Designing a minibinder against an unannotated Actinomycetes protein

The starting design is an 83-residue minibinder that lays its third strand alongside a target strand, pairing backbone to backbone, while its first helix covers the neighbouring loop. The target is an unannotated protein from an Actinomycetes bacterium, possibly a single domain of it.

Target: MIGLGFEPEPALRAIETFGGTERRFELHGERRGVKVYDDFAHHPTEVAAALAAARAVVGDGKLITVFQPHLYSRTRLMHKEFAQALSVSDQVVVLDIYAAREDPEPGVTGVMVSDSFENQAQVHYVPLWDDAPAVAASLAGEGDFIITMGCGDVYRMVPALLTALES

Starting design: MSAKERLVMRRYRRVMRVLARRGISPKDIKTVEVVFAKNGAVLLVFRLKKTGLQVIMNLKGADRRVGRRVLRLARARVRRANQ

Co-folded model of the target and the binder:
């Protein structure tokens, strides 16, 4: 008997909102055969898990990750672990750190993450947020995924990525 | 210098200031290349000496001629810093 006030529908709706995995490998659109996803991952373990899931889905396509490190402190402590987890990607665009409410730390930038990659050919440091859509789109082709990754404002880049892919 | 070229040069100088704040100066740069991407973007690519890291900026508003001019200026600065 569906339709009663305490029936599964309200719980399913709440689960679907949260369990619809908002910003957990969430598809936002597709242009010229390139799918654009967003994932809230901001810790190396989460990054590794999200990319393993993406690899299972992308088939023969490339994974292109646009990573925004979150917090200066986390980046300083975990930049090597981030690079290792991100290396599952075929290409990585590393942005500068989303500070949130932290003060900047001298010498702590997105460069720390990008410098930690063993294969420097797979990583691209893009210091200006607004430059990243064109860079990521230039790396992508039919069958590929672009994944924005981080808990800062990187998800807001998705419309610009879709626009850059239409060119 | 055209108005378009002036805007691109200002953007280039802004990026160089951003890199400097991140501890990256011309002496740290091994090579500079320009990429004319299929999507029409004109990208300036710096490769750092220490790790080979690629630092990329979008020369918004540049065409091939302006992109090549910025490349020449950037290369000249890198050569000067590395003598």
């Amino acid at each position: 008997m569906i339709g009663l006030g305490f029936e599964p529908e309200p719980a399913l709706r709440a689960i679907e909102t949260f369990g619809g995995t908002e910003r957990r490998f969430e598809l936002h659109g597709e242009r010229r055969g390139v799918k654009v996803y967003d994932d809230f991952a901001h810790h190396p373990t989460e990054v590794a898990a999200a990319l393993a899931a993406a690899r299972a889905v992308v088939g023969d396509g490339k994974l292109i990750t646009v990573f925004q490190p979150h917090l200066y402190s986390r980046t300083r402590l975990m930049h090597k672990e981030f690079a290792q987890a991100l290396s599952v990607s075929d290409q990585v665009v590393v942005l500068d750190i989303y500070a949130a409410r932290e003060d900047p730390e001298p010498g702590v930038t997105g460069v720390m993450v990008s410098d930690s990659f063993e294969n420097q050919a797979q990583v691209h440091y893009v210091p200006l947020w607004d430059d990243a859509p064109a860079v990521a789109a230039s790396l992508a082709g039919e069958g590929d995924f672009i994944i924005t990754m981080g808990c800062g404002d990187v998800y807001r880049m998705v419309p610009a990525l879709l626009t850059a892919l239409e060119s | 210098m055209s108005a378009k070229e002036r805007l691109v040069m200002r953007r280039y100088r802004r990026v160089m200031r951003v890199l400097a704040r991140r501890g990256i100066s011309p002496k740290d740069i091994k090579t500079v290349e320009v990429v004319f991407a299929k999507n029409g973007a004109v990208l300036l690519v710096f490769r750092l000496k220490k790790t080979g890291l690629q630092v990329i900026m979008n020369l918004k508003g540049a065409d091939r001629r302006v992109g090549r001019r910025v490349l020449r200026l950037a290369r000249a600065r890198v050569r000067r810093a590395n003598q």

Below, residues numbered 96 or higher are the target's, and all lower numbers are the binder's. Nothing here has been assayed: structures and effects on binding are all model predictions. Each variant is compared with the parent sequence, the best design up to that point.

1. N39P alters a loop residue that hydrogen-bonds to the backbone of A134. Predicted binding holds steady, and the parent stays. Proline gives up that bond and touches S167 instead, so the bond seems dispensable.

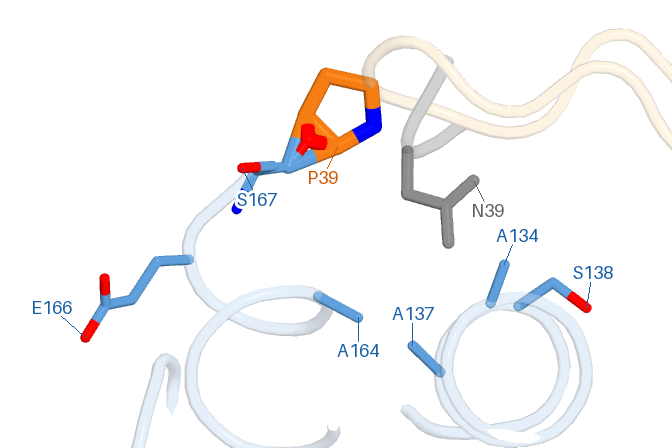
N39P near target A134, S138 and S167, with the old side chain gray, the new one orange and target residues blue. Dashes in these pictures mark polar contacts in a single prediction; the text follows the consensus of the predictions, so the two can differ.

2. L19E/Q54M/V55I changes L19, which touches P127, Q54, which bonds to the backbones of V123 and Y125, and V55, which covers Y125 and P127. I read the prediction as a large loss. The model finds no reliable placement for the binder. A charge beside nonpolar P127 could be costly, as could disturbing the paired strand.

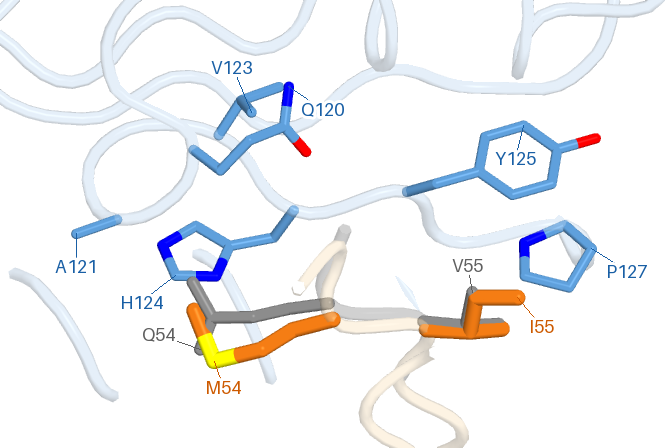
Q54M and V55I near target V123, H124, Y125 and P127.

3. R11M/L43V/Q54N replaces the salt bridge partner of D131, a leucine against V135, and the same glutamine. This variant seems, in the model, to bind far more weakly. M11 and V43 make no lasting contact, and N54 keeps the Y125 pairing but loses V123, perhaps because it is too short. The three effects cannot be separated.

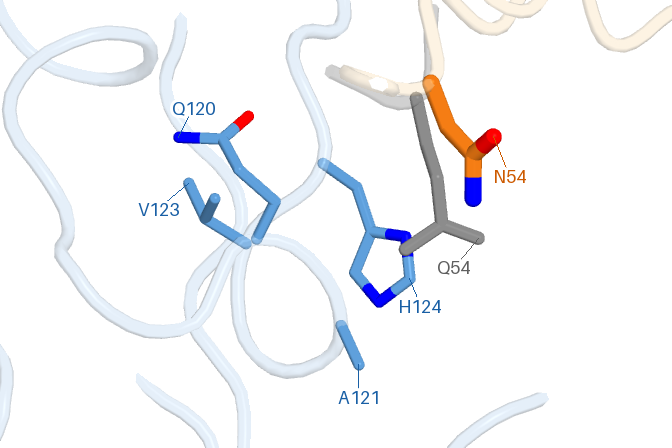
Q54N near target Q120, V123 and H124.

4. R22I removes a helix arginine that salt-bridges D96, hydrogen-bonds to Y125 and touches T109. The computed verdict is an improved binder, and this becomes the parent. I22 rests on Y125 and P127, V18 and M57 also reach P127, and the R11 salt bridge disappears. Better nonpolar coverage of P127 may outweigh the lost polar bonds.

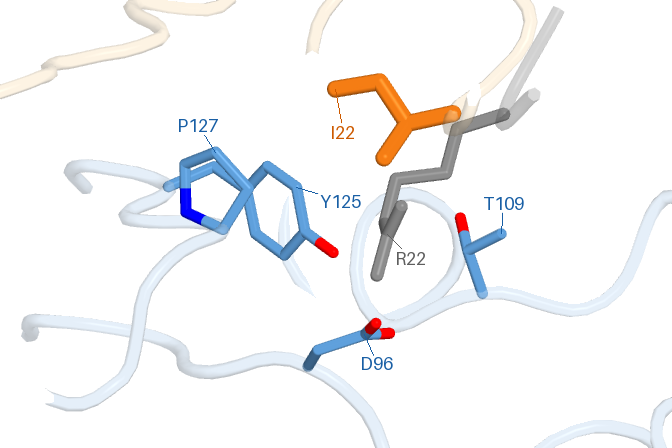
R22I near target D96, T109, Y125 and P127.

5. In R14F/L43I/K60R, R14 only grazes L128 and D131, L43 meets V135, and K60 engages D130 and D131. Predicted binding worsens sharply. F14 reaches L128, while I43 and R60 keep their predecessors' contacts. Elsewhere, bonds to A134 and Q120 and a contact with V111 vanish, but the cause of so large a drop is unclear.

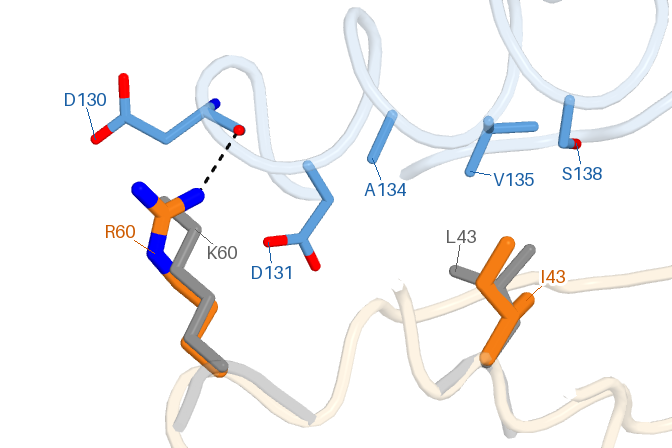
K60R and L43I near target D130, D131 and V135.

6. V18T/L53P/I56T changes V18, over P127 and L128, L53, against V111, S114 and Y125, and I56, between H124 and V135. I take this as a predicted gain, and all three mutations carry forward. T18 keeps the same partners, and P53 touches V111 and D115. T56 adds a hydrogen bond to H124 while retaining V135 and the strand pairing, a plausible benefit of its hydroxyl.

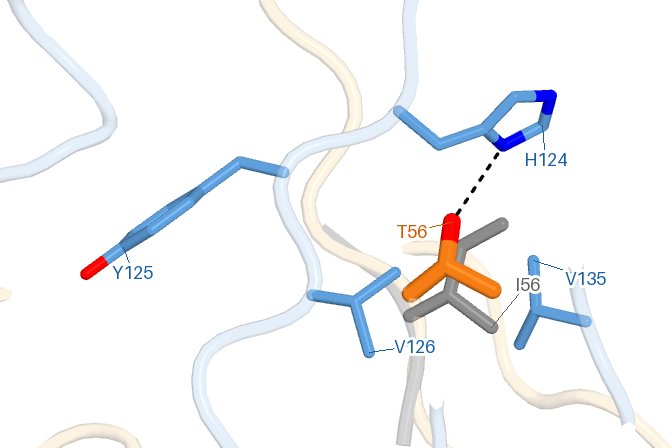
I56T near target H124, Y125 and V135.

7. I22H/L48K/P53T replaces I22, now touching only P127, L48, which brushes V111, and the new proline beside V111 and D115. The model suggests tighter binding, making this the parent. H22 contacts D96 and P127 and hydrogen-bonds to Y125, K48 salt-bridges D115, and T53 hydrogen-bonds to D115 and Q120. Polar partners probably suit this polar patch, though no single mutation can take the credit.

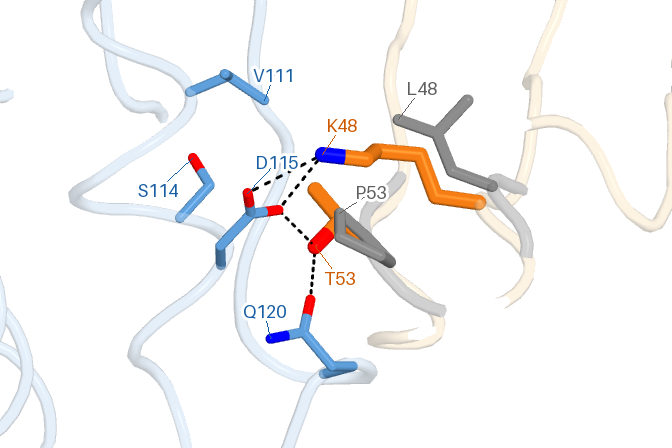
P53T and L48K near target S114, D115 and Q120.

8. R14W/V55I/K60F changes R14, now touching L128 and salt-bridging D131, V55, over Y125 and P127, and K60, bonded to the D130 backbone. The prediction is an impaired binder. I55 keeps its contacts, and both aromatics touch the target but lose the polar bonds. Removing positive charges beside two aspartates may be the cost.

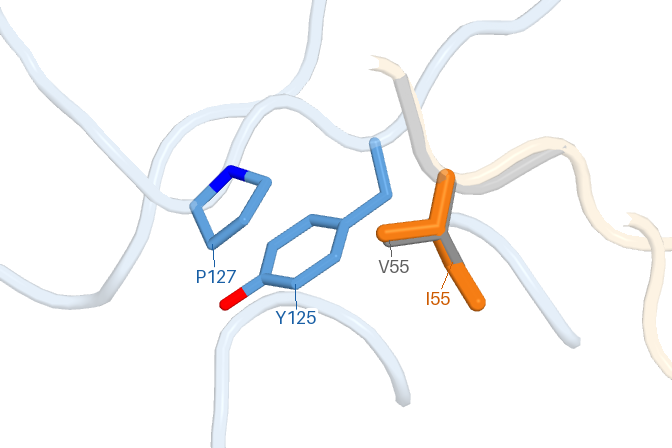
V55I near target Y125 and P127.

9. R14K/A37L/L43G alters the same arginine, an alanine that skims S138, and the leucine on V135. Predicted binding is steady, so the parent stays. K14 loses the salt bridge and G43 loses V135, but L37 now covers A134 and V135. One leucine may be standing in for the other.

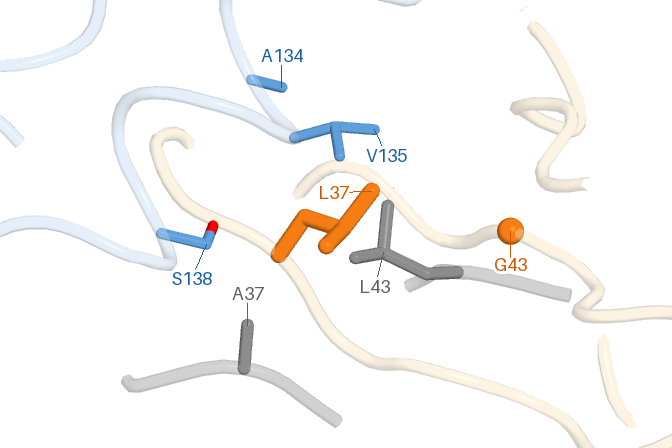
A37L and L43G near target A134, V135 and S138.

10. T51V/G52H/Q54E changes T51, hydrogen-bonded to D115, G52, which grazes Q120, and Q54, bonded to the backbones of Q120, V123 and Y125. I read the computed result as a loss. V51 cannot hydrogen-bond to D115, and H52 adds little. E54 loses Q120 and V123 and bonds to H124, which T56 releases. Unlike glutamine's amide, a carboxylate cannot donate to backbone carbonyls, which may contribute.

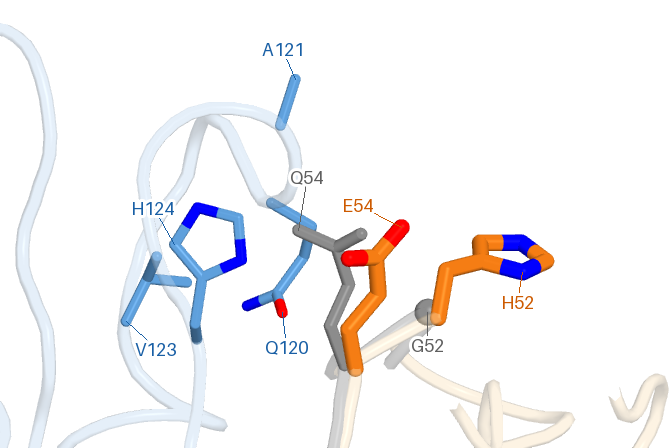
Q54E and G52H near target Q120, V123 and H124.

11. R14Y/H22F/T53M replaces residues whose side chains bond to D131, to Y125, and to D115 and Q120, respectively. This variant is expected to bind less strongly. All three newcomers touch the target, M53 extensively, but those side-chain bonds are gone. Extra bulk apparently does not make up for them.

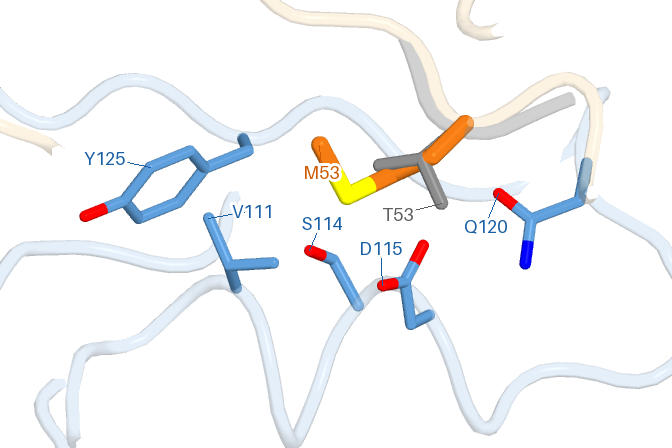
T53M near target V111, S114, D115, Q120 and Y125.

12. I24A/L43A/N58S shrinks residues that graze V111, cover V135 and engage D131, respectively. The modelled verdict is a weaker binder. S58 preserves its contacts, but neither alanine stays in touch with the target. Unlike in variant 9, no new leucine covers V135, which may explain the difference.

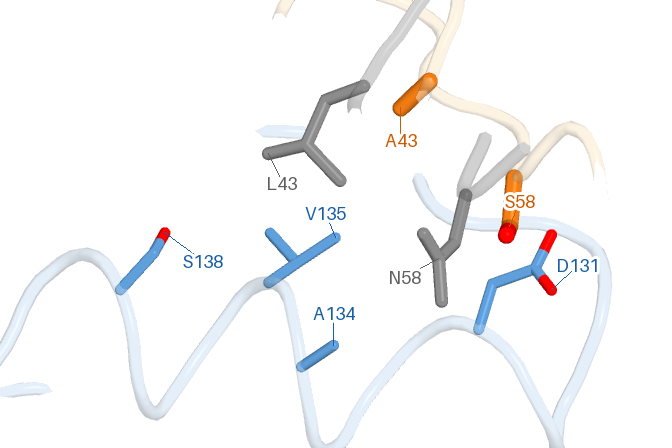
N58S and L43A near target D131, A134 and V135.

13. T18V restores the original residue over P127 and L128. Predicted binding is essentially unchanged, and the parent stays. Valine, similar in shape, makes the same contacts. The hydroxyl seems unimportant here, hinting that variant 6 owed its gain to its other mutations.

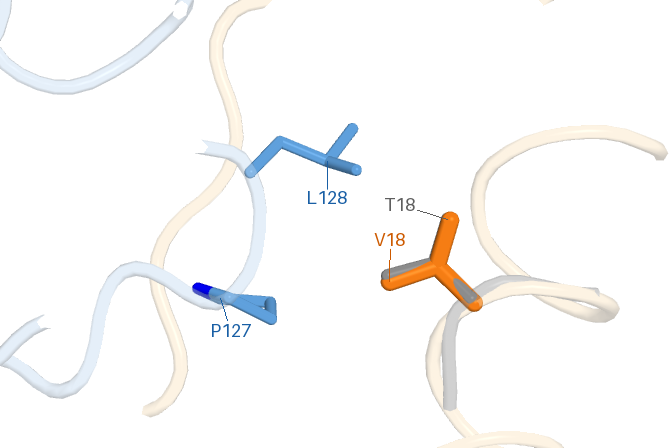
T18V near target P127 and L128.

14. R14N/T51Q/T53S changes the arginine at L128 and D131 and both threonines bonded to D115. I take the prediction as a loss. N14 and Q51 only skim the target, while S53 hydrogen-bonds to S114 and D115. The bonds lost at 14 and 51 may be responsible, or the missing methyl at 53.

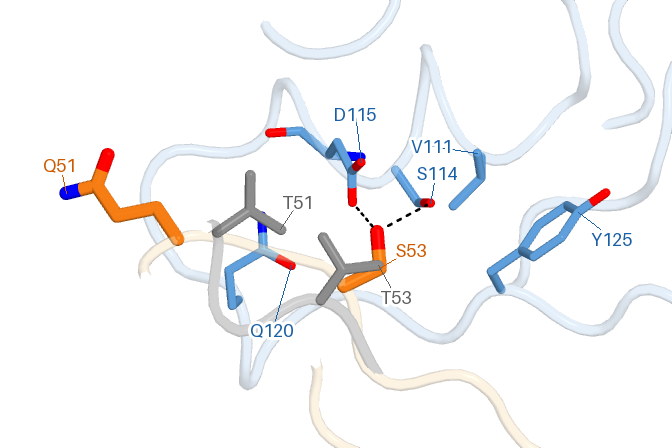
T53S and T51Q near target S114, D115 and Q120.

15. A37I/M57I/N58G alters A37, just reaching S138, M57, over P127 and L128, and N58, against D131. The model has it binding about as strongly, so the parent stays. I37 meets S138, I57 keeps P127, and G58 retains the backbone bond to D131, which needs no side chain. R14 loses its contacts, so even its salt bridge seems optional.

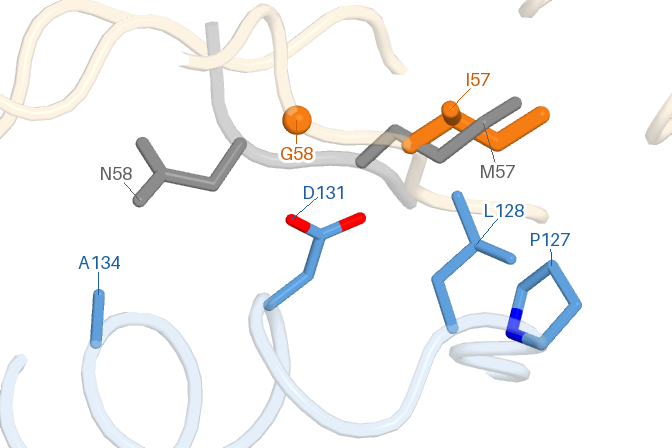
M57I and N58G near target P127, L128 and D131.

16. T53K replaces the threonine that touches S114 and hydrogen-bonds to D115 and Q120. The computed verdict is a greatly impaired binder. Lysine reaches toward F117 and V123 and bonds to the backbones of D115 and F117, with no salt bridge, while T56 loses its bond to H124. The long, charged side chain probably fits poorly and disturbs the strand.

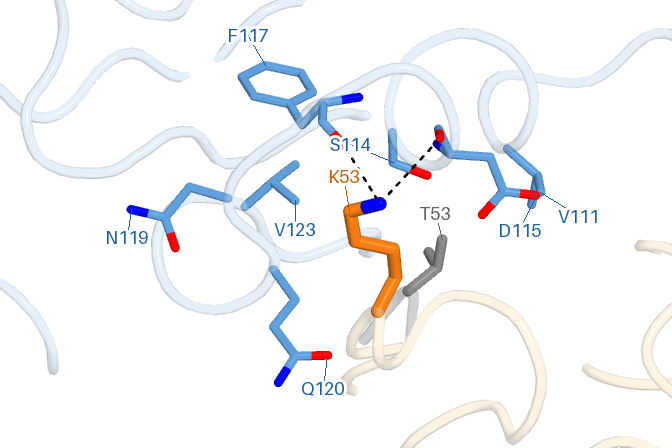
T53K near target D115, F117, Q120 and V123.

17. H22R returns arginine to the position where histidine contacts D96, Y125 and P127. Predicted binding holds steady, and the parent stays. R22 salt-bridges D96, lies against Y125 and P127, and bonds to the P127 backbone. The starting arginine did not reach P127, so contact there may matter more than residue type.

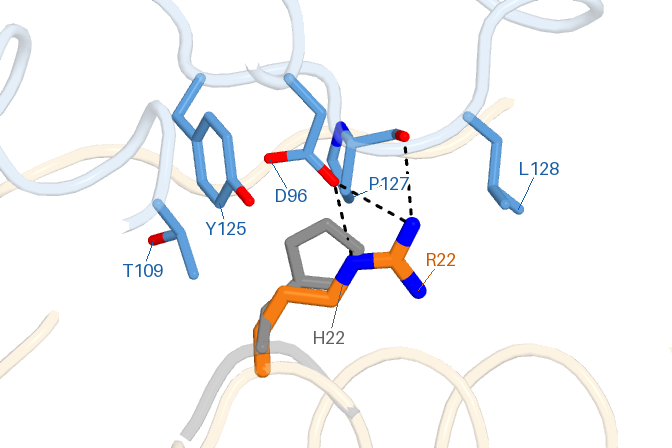
H22R near target D96, Y125 and P127.

The best design is variant 7, which carries V18T/R22H/L48K/L53T/I56T. It is predicted to bind far better than the start, and the model is confident in its interface.

Final design: MSAKERLVMRRYRRVMRTLARHGISPKDIKTVEVVFAKNGAVLLVFRKKKTGTQVTMNLKGADRRVGRRVLRLARARVRRANQ

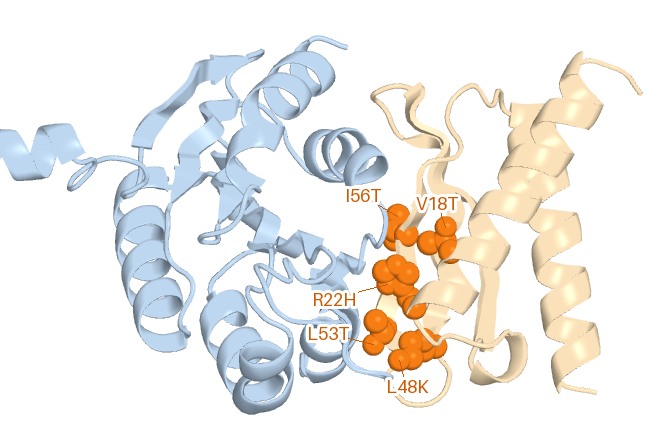
The final complex, with the target pale blue, the binder pale orange and side chains that differ from the start as orange spheres.

The predictions favor a binder whose residues 54 and 56 pair with the backbone of target Y125. Glutamine at 54 adds bonds to the Q120 and V123 backbones, and threonine at 56 serves both H124 and V135. Around D115 and Q120, they favor compact hydroxyl-bearing residues, T51 and T53, with K48 supplying a positive charge. Y125, P127 and L128 are covered by V55, M57, threonine or valine at 18, and histidine or arginine at 22. V135 appears to want a leucine, from either 43 or 37.

The clearest thing to avoid is lysine at 53. On weaker evidence from combined mutations, the predictions also disfavor replacing Q54, putting an acid at 19, leaving V135 uncovered, and placing aromatics at 14 or 60 beside the target's aspartates.